How do you grip a surface where oily side chains, exposed backbone and charged residues all sit side by side? That is the problem this site on a Pseudomonas reverse transcriptase domain-containing protein poses for a nanobody, which has to cover the greasy parts without leaving buried polar groups unpaired. All structures and binding changes here are computed predictions, not observations.

Target sequence: MTSFYLRGVQTIPCMSIFAEEFLPKISCFNSLTRDLRKASIEVKHLVFLDNKIFIDPSSVRQLQREFGQELRGIRYSTEGRVTRNTVTIREVDVVWLTQVKEQDQ

Starting nanobody: QWQLVESGGGLVQAGGSLRLSCTASGFTFSDYLMGWYRQTAGNEREWVAWILTNGYTEYADSVKGRFTISRDNAKNTVYLQMNSLKPEDTAVYYCAANDLFSDSGVNYDYWGQGTPVTVSS

The two are predicted to dock like this:
């Protein structure tokens, strides 16, 4: 099943986004999902409208090993004790959640 | 006990160069993504550059082409070569280490104390 729903979007972006870019973005998103799974990366959630693929933290070493040359936009942000880690691959965000332990000197 | 110690900061004229170093201890350096951030008074820290464990690098647009990050795993040291410096590069520069690609579900995030860089016009 490769269908994607626009559920949860309250305001649809302008027509140019739907008419000209939508099919290539779906194709890129689905292609990356397939390649991640072929590389044995555990995909947890697909959120197309937010351009995000969530993976299990246990797969992150494999992600770096198999996709390391394609990684872009490496960033992380922490709220409380949880960190959202994000990299961009082929213009799609790949995200995983971890707990942060800061160590004092 | 972990430690990140920056050095190499100072005063330099615009158009000049500086090389920052950050030496790490107390953790397995080769497993860590290393980065440089900078901060001016009253502002949030700004990301400057990352270098991954596999050597891949990434730069903020404001420094691309002028700054080069590198690492020497044998010396537990990350470097920031800063060329063609501008007054707007004036900041305190921080070394950071994160095991972002750990598959444990837990990350460690280490920060240095910072080294000041002043670029005069």
């Amino acid at each position: 099943m490769t269908s994607f729903y626009l559920r949860g979007v309250q305001t649809i972006p302008c027509m140019s986004i739907f008419a000209e870019e939508f099919l290539p973005k779906i194709s890129c998103f689905n292609s990356l999902t397939r390649d991640l799974r072929k590389a044995s990366i555990e995909v947890k959630h697909l959120v197309f409208l937010d351009n995000k693929i969530f993976i299990d933290p246990s797969s992150v070493r494999q992600l770096q090993r198999e996709f390391g040359q394609e990684l872009r936009g490496i960033r992380y942000s922490t709220e409380g004790r949880v960190t959202r880690n994000t990299v961009t691959i082929r213009e799609v965000d790949v995200v995983w959640l971890t707990q942060v332990k800061e160590q004092d000197q | 006990q972990w430690q990140l110690v920056e050095s190499g900061g100072g005063l330099v004229q615009a158009g000049g160069s500086l090389r920052l170093s950050c030496t790490a201890s107390g953790f397995t350096f080769s497993d860590y993504l290393m980065g440089w951030y900078r901060q001016t008074a009253g502002n949030e820290r700004e990301w400057v550059a990352w270098i991954l464990t596999n050597g891949y690098t990434e730069y903020a647009d404001s420094v691309k082409g002028r700054f080069t990050i590198s690492r020497d795993n044998a010396k537990n040291t990350v470097y920031l070569q800063m060329n063609s410096l501008k007054p707007e590069d004036t900041a305190v520069y921080y070394c950071a280490a994160n095991d972002l690609f750990s598959d444990s579900g837990v990350n460690y995030d280490y920060w240095g104390q910072g080294t000041p860089v002043t670029v005069s016009s």

Numbering runs sequentially along each chain, not by an antibody scheme. The nanobody binds mainly through its CDR2 and CDR3 loops. Each variant is made from, and compared with, the best design so far: the incumbent.

In CDR3, N107 hydrogen-bonds to target T98 and pairs its backbone with those of target Q99 and K101. Does N107→P make a weaker or stronger partner?

Result: Weaker, the prediction says, with no reliable binding pose. Proline lacks both a backbone NH and a polar side chain, so it probably disrupts this pairing.

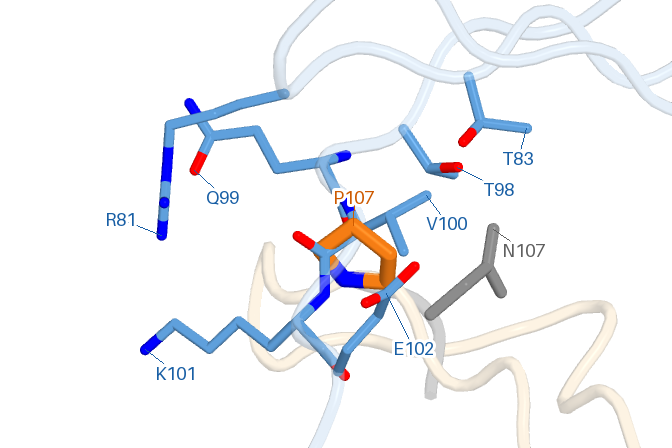
N107→P overlaid on the incumbent's pose near target T98, Q99 and K101, with the old side chain gray, the new one orange and target residues blue. These views use one predicted model apiece and draw its polar contacts as dashes; the text goes by what most predictions agree on, which may be fewer bonds.

E58 in CDR2 hydrogen-bonds to the backbone of target G73 and I74, while D103 in CDR3 rests against target S58 and R61. Is E58→Q + D103→F positive, negative or null for affinity?

Result: Negative, most likely, as modelled. The complex is uncertain. Both edits remove negative charge near target arginines, a plausible cost, but their effects cannot be separated.

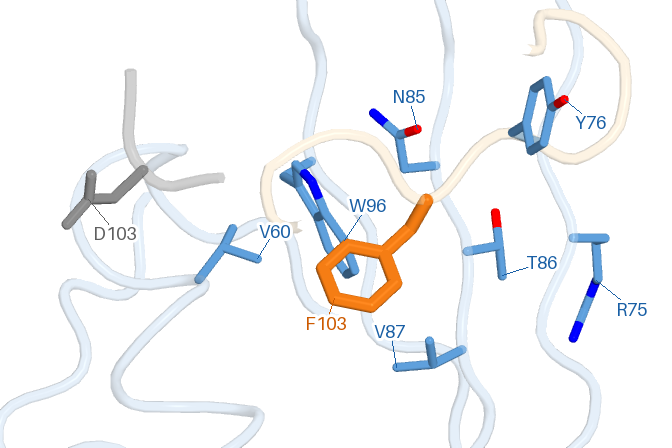
D103→F overlaid on the incumbent's pose, with target V60, Y76, N85 and W96.

L100 in CDR3 nestles against target Y76, N85 and W96. Does L100→F + N107→P, which also replaces the partner of target T98, undermine what the incumbent does well?

Result: Yes, predicted binding suffers, and no clear pose emerges. The proline is already a setback alone, so this says little about the phenylalanine.

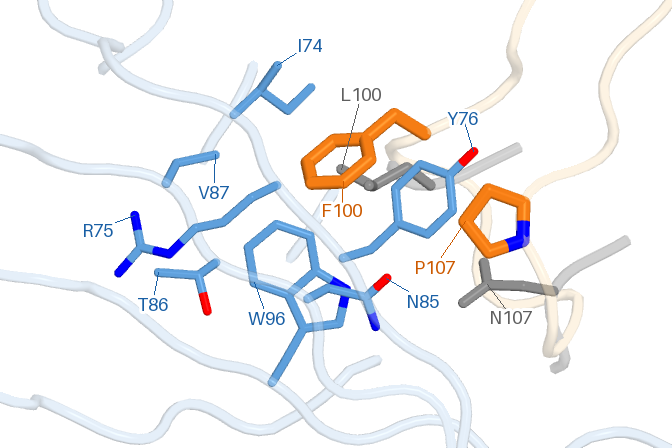
The L100→F + N107→P variant, with target I74, Y76, V87 and W96.

N54 in CDR2 only grazes target Q64 and G68, and D103 lies against target S58 and R61. Is N54→G + D103→F a weaker or stronger partner?

Result: Weaker in the model, which cannot place it with confidence. Both variants with D103→F have lost ground, though here a glycine loosening CDR2 could also be responsible.

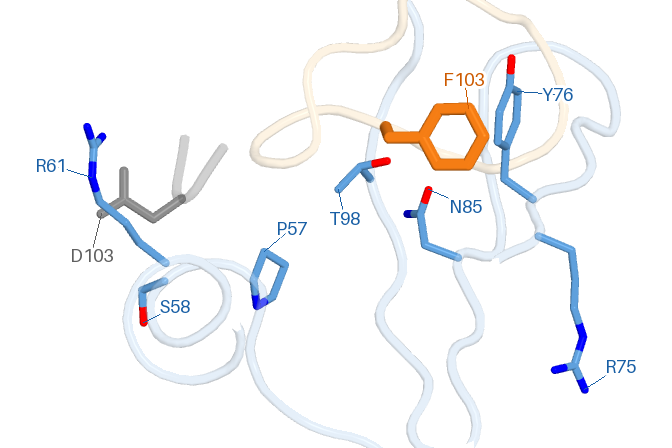
D103→F overlaid on the incumbent's pose, with target P57, S58 and R61.

N54→G + E58→Q alters both the light touch on target Q64 and G68 and the bonds to the backbone of target G73 and I74. How does it rate for affinity?

Result: Negative, by prediction. With no dependable pose, contacts cannot tell us which edit is responsible.

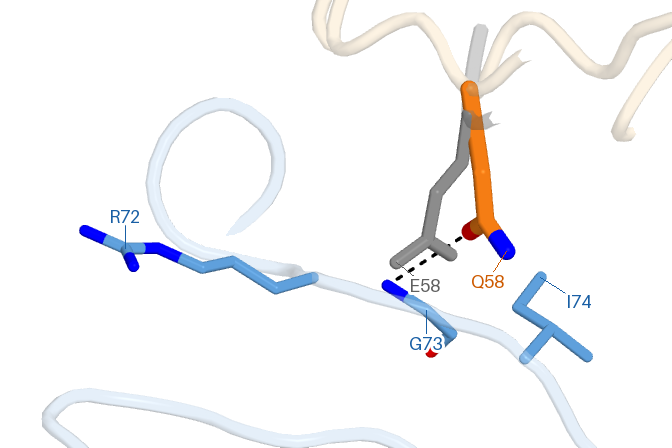
E58→Q beside target R72, G73 and I74.

T53 in CDR2 hydrogen-bonds to target Q64. Does T53→V, trading a hydroxyl for a methyl, undermine the incumbent?

Result: No, it is predicted to keep pace. Valine leans on Q64, while binder Y56 loses contact with target I74. The hydrogen bond seems dispensable, but a tie leaves the starting design in place.

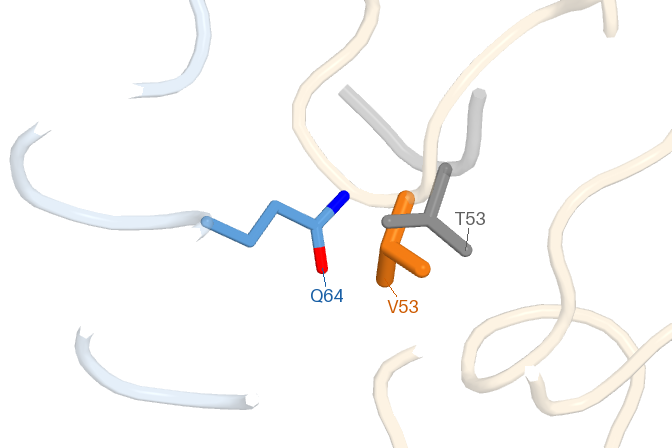
T53→V beside target Q64.

Y32 in CDR1 has no lasting contact with the target, and V106 in CDR3 sits against target K101. Is Y32→F + V106→I a weaker or stronger partner?

Result: Stronger, the model suggests, and it becomes the incumbent. I106 still meets K101, and binder N107 gains a hydrogen bond to target N85, although binder W2, Y56 and E58 each shed some packing. The loops may settle differently, but neither edit can claim the credit alone.

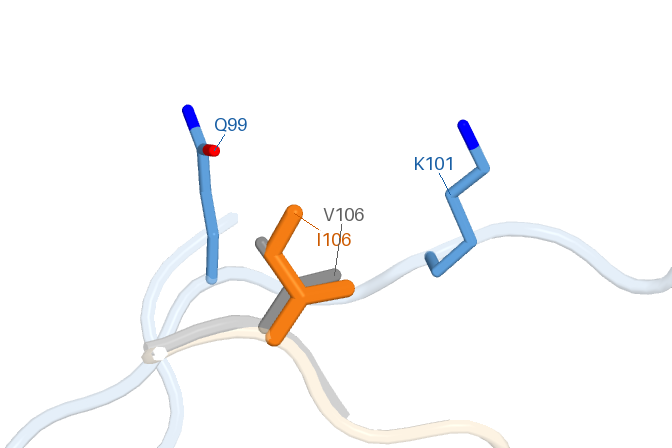
V106→I beside target Q99 and K101.

In CDR3, F101 tucks among target Q64, L71, I74, V87 and W96, and G105 pairs backbones with target Q99. Is F101→E + G105→Q positive, negative or null?

Result: Strongly negative for predicted affinity, with no convincing pose. Burying a carboxylate in that oily patch is probably expensive, and replacing glycine may also strain the loop.

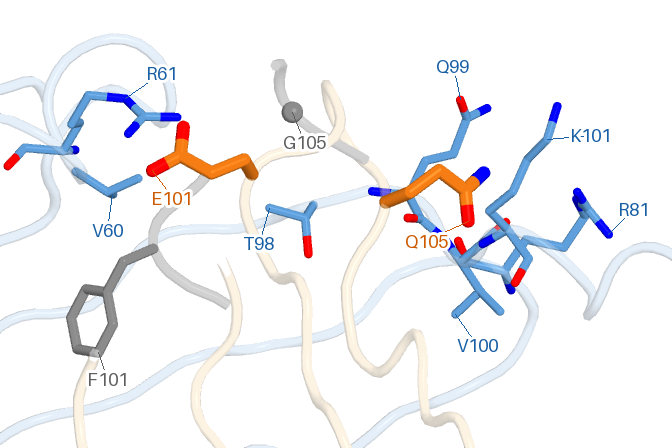
F101→E + G105→Q overlaid on the incumbent's pose, with target V60, R61, T98 and Q99.

L52 in CDR2 presses on target I74, while S102 in CDR3 just brushes target P57 and V60. Does L52→F + S102→G undermine the incumbent's hold?

Result: Yes, badly, according to the prediction, and the pose is unresolved. The ring might crowd I74, or glycine might make CDR3 too flexible.

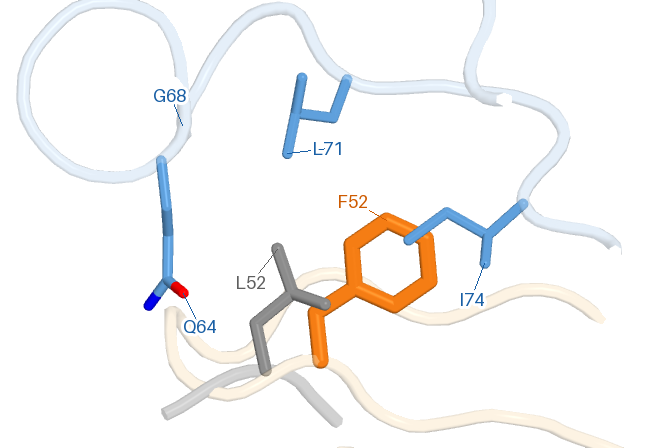
L52→F with target Q64, G68, L71 and I74.

Binder L100 now touches target I74, Y76, N85 and W96. Does L100→F by itself make a weaker or stronger partner?

Result: Much stronger, as computed, and it is the new incumbent. F100 keeps those neighbors and also reaches target V87, so the broad ring seems to fill this largely hydrophobic patch better. The gain comes even though binder F101 loses touch with W96 and binder N107 loses its bond to N85. The earlier pairing with proline may have masked a useful edit.

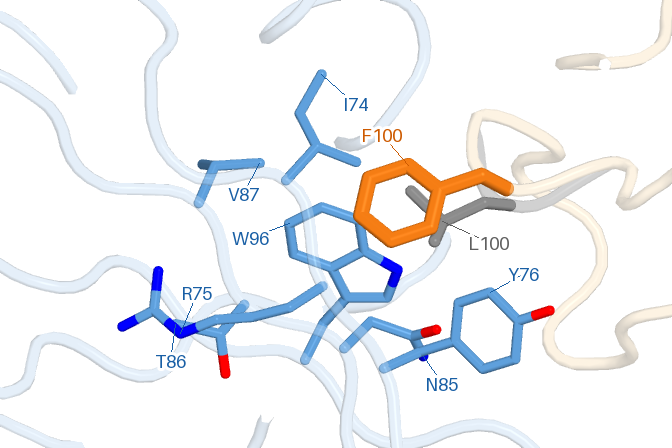
L100→F among target I74, Y76, N85, V87 and W96.

Binder E58 lies against target R72 and still bonds to the backbone of target G73 and I74. How does E58→Q alone rate for affinity?

Result: Negative, the model indicates. Q58 stays against R72, but its bonds now go to the backbone of target L71 and G73, and binder Y56 picks up target Q69. Losing the I74 bond and the charge beside R72 likely outweighs these additions.

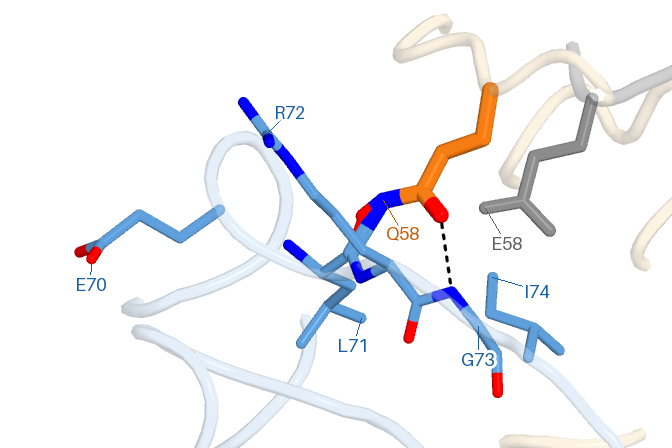
E58→Q with target L71, R72, G73 and I74.

E58→Q + N107→P changes both the contact with target R72 through I74 and the hydrogen bonding to target T98 and Q99. Does it undermine the incumbent?

Result: Yes, predicted binding falls sharply, and no trustworthy pose remains. Each edit is unfavorable alone, and together they probably loosen both loops.

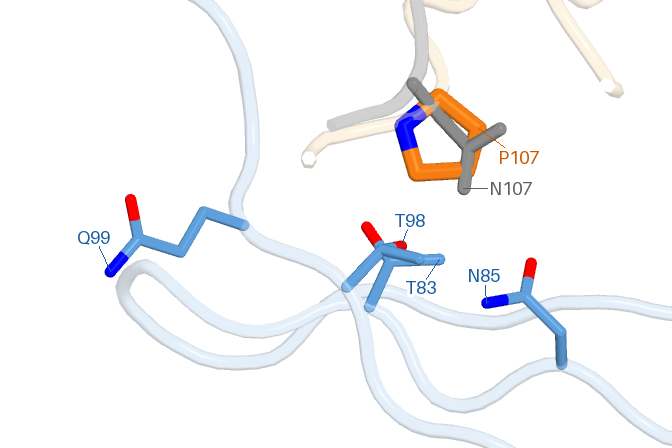
N107→P overlaid on the incumbent's pose near target N85, T98 and Q99.

Y56 in CDR2 now only skims target L71 and R72, while F101 sits against target V60, Q64 and L71. Is Y56→L + F101→R a weaker or stronger partner?

Result: Far weaker, by prediction, with its placement in doubt. Arginine brings positive charge to a greasy spot near target R61, a likely mismatch, though Y56→L may contribute.

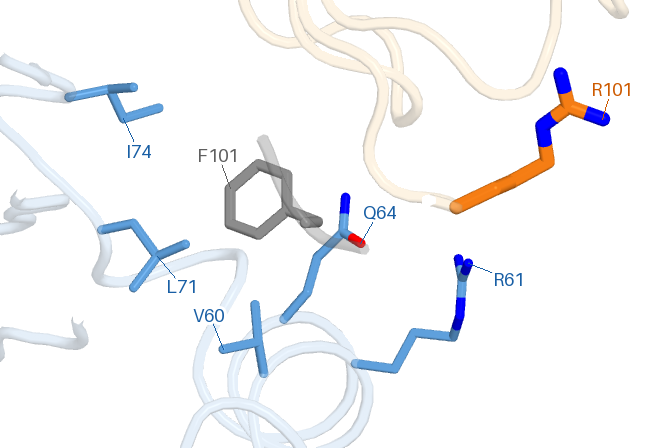
F101→R overlaid on the incumbent's pose near target V60, R61, Q64 and L71.

L33 in CDR1 contacts target I74, and Y108 in CDR3 lies along target K101. Is L33→M + Y108→V positive, negative or null?

Result: Heavily negative for computed affinity. There is no firm pose to inspect, but valine may be too short to cover the lysine, or methionine may fit I74 less well.

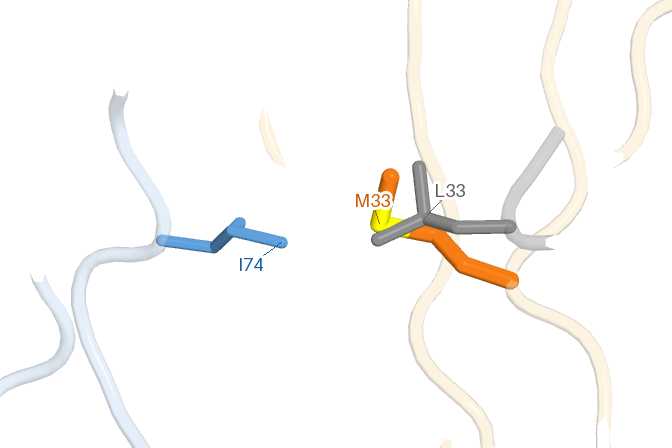
L33→M beside target I74.

Binder L52 still rests on target I74. Does L52→N, which puts a polar amide there, undermine what the incumbent does well?

Result: No, it is predicted to build on it, and takes over as incumbent. N52 makes only glancing contact with target Q64 and I74, so the contacts do not explain the gain.

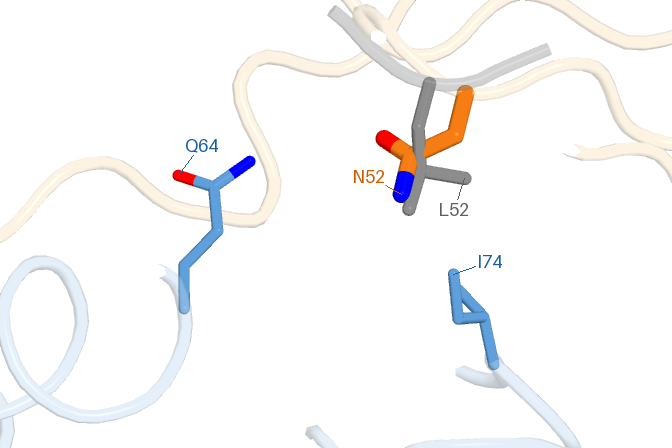
L52→N with target Q64 and I74.

Binder N107 bonds to target T98, Q99 and K101, and its neighbor Y108 covers target K101 and Q103. Is N107→V + Y108→Q a weaker or stronger partner?

Result: Much weaker in the model, with no settled pose. Valine cannot make side-chain hydrogen bonds and glutamine lacks tyrosine's flat face, and either loss could matter.

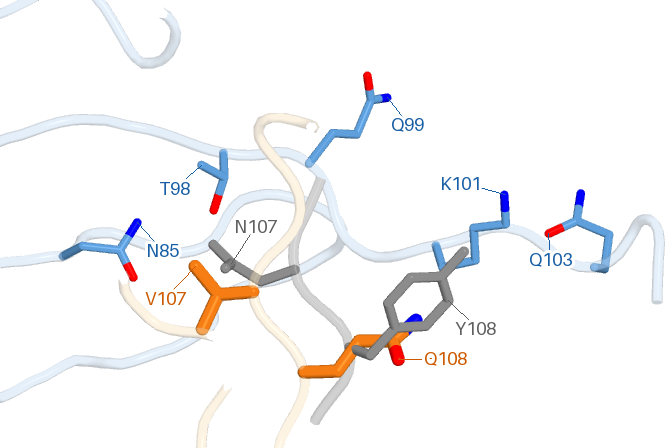
N107→V + Y108→Q with target T98, Q99, K101 and Q103.

Binder I106 leans on target K101. How does I106→V, a return to the original residue, rate for affinity?

Result: Null, most likely, as modelled, so the incumbent keeps I106. Valine also reaches K101, while binder W2 loses contact with target Q105. This hints that Y32→F mattered in the earlier pair, though the design has changed since then.

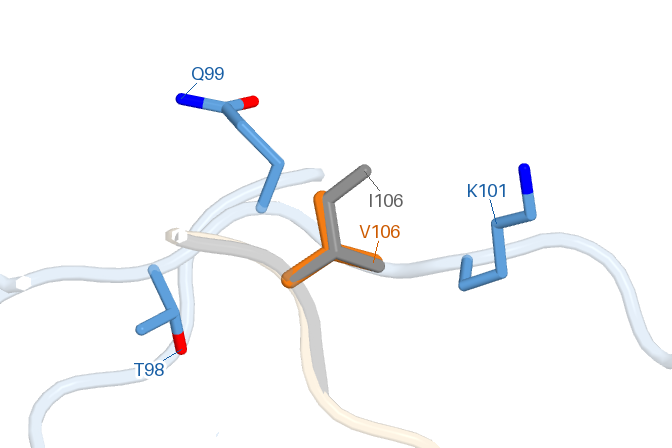
I106→V beside target T98, Q99 and K101.

Binder F101 spans target V60, Q64, L71 and I74. Does F101→V, smaller but still hydrophobic, undermine the incumbent?

Result: Yes, severely, the prediction says, and the pose becomes unreliable. Being oily is apparently not enough here: valine probably lacks the reach to bridge the target's helix and the adjacent loop.

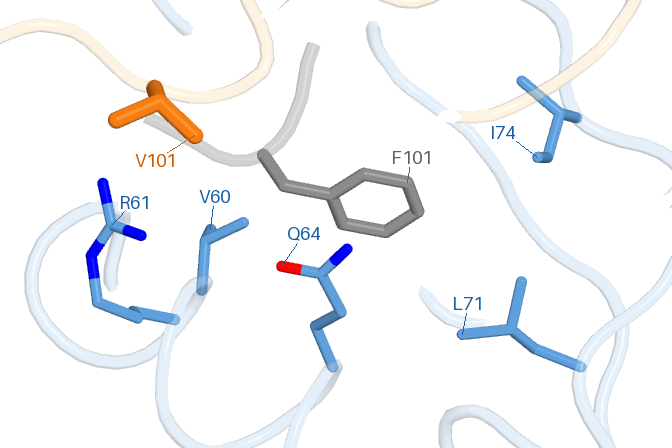
F101→V overlaid on the incumbent's pose near target V60, Q64, L71 and I74.

The best design overall carries Y32→F + L52→N + L100→F + V106→I. It has a confidently modelled interface and is predicted to bind far better than the starting nanobody.

Final sequence: QWQLVESGGGLVQAGGSLRLSCTASGFTFSDFLMGWYRQTAGNEREWVAWINTNGYTEYADSVKGRFTISRDNAKNTVYLQMNSLKPEDTAVYYCAANDFFSDSGINYDYWGQGTPVTVSS

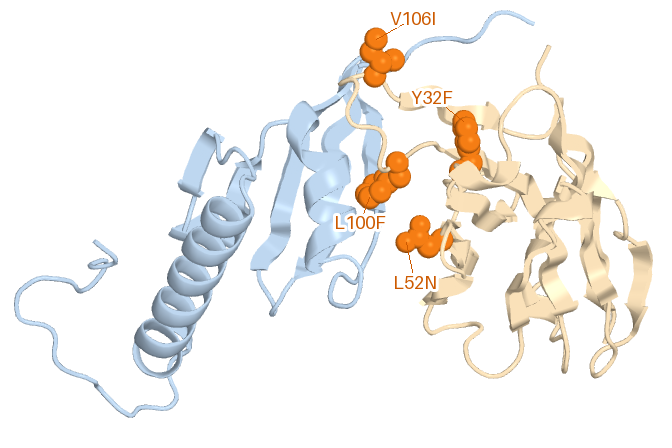
The whole final complex, with the target pale blue, the nanobody pale orange and the side chains that differ from the start as orange spheres.

So what does this target want? The predictions favor two large aromatic side chains in CDR3: F100 against target I74, Y76, N85, V87 and W96, and F101 against target V60, Q64, L71 and I74. Around that core they favor polar anchors, with a glutamate at binder position 58 for the target's R72 to I74 loop, and an asparagine at 107 that bonds to target T98 while the nearby backbones pair.

Asparagine is preferred to leucine at binder position 52, and positions 53 and 106 both tolerate valine. Keeping binder L33, D103, G105 and Y108 looks prudent, although that evidence comes only from paired edits. The predictions argue against proline at 107, against neutralizing 58 with glutamine, and against a small side chain, or probably a charged one, at 101.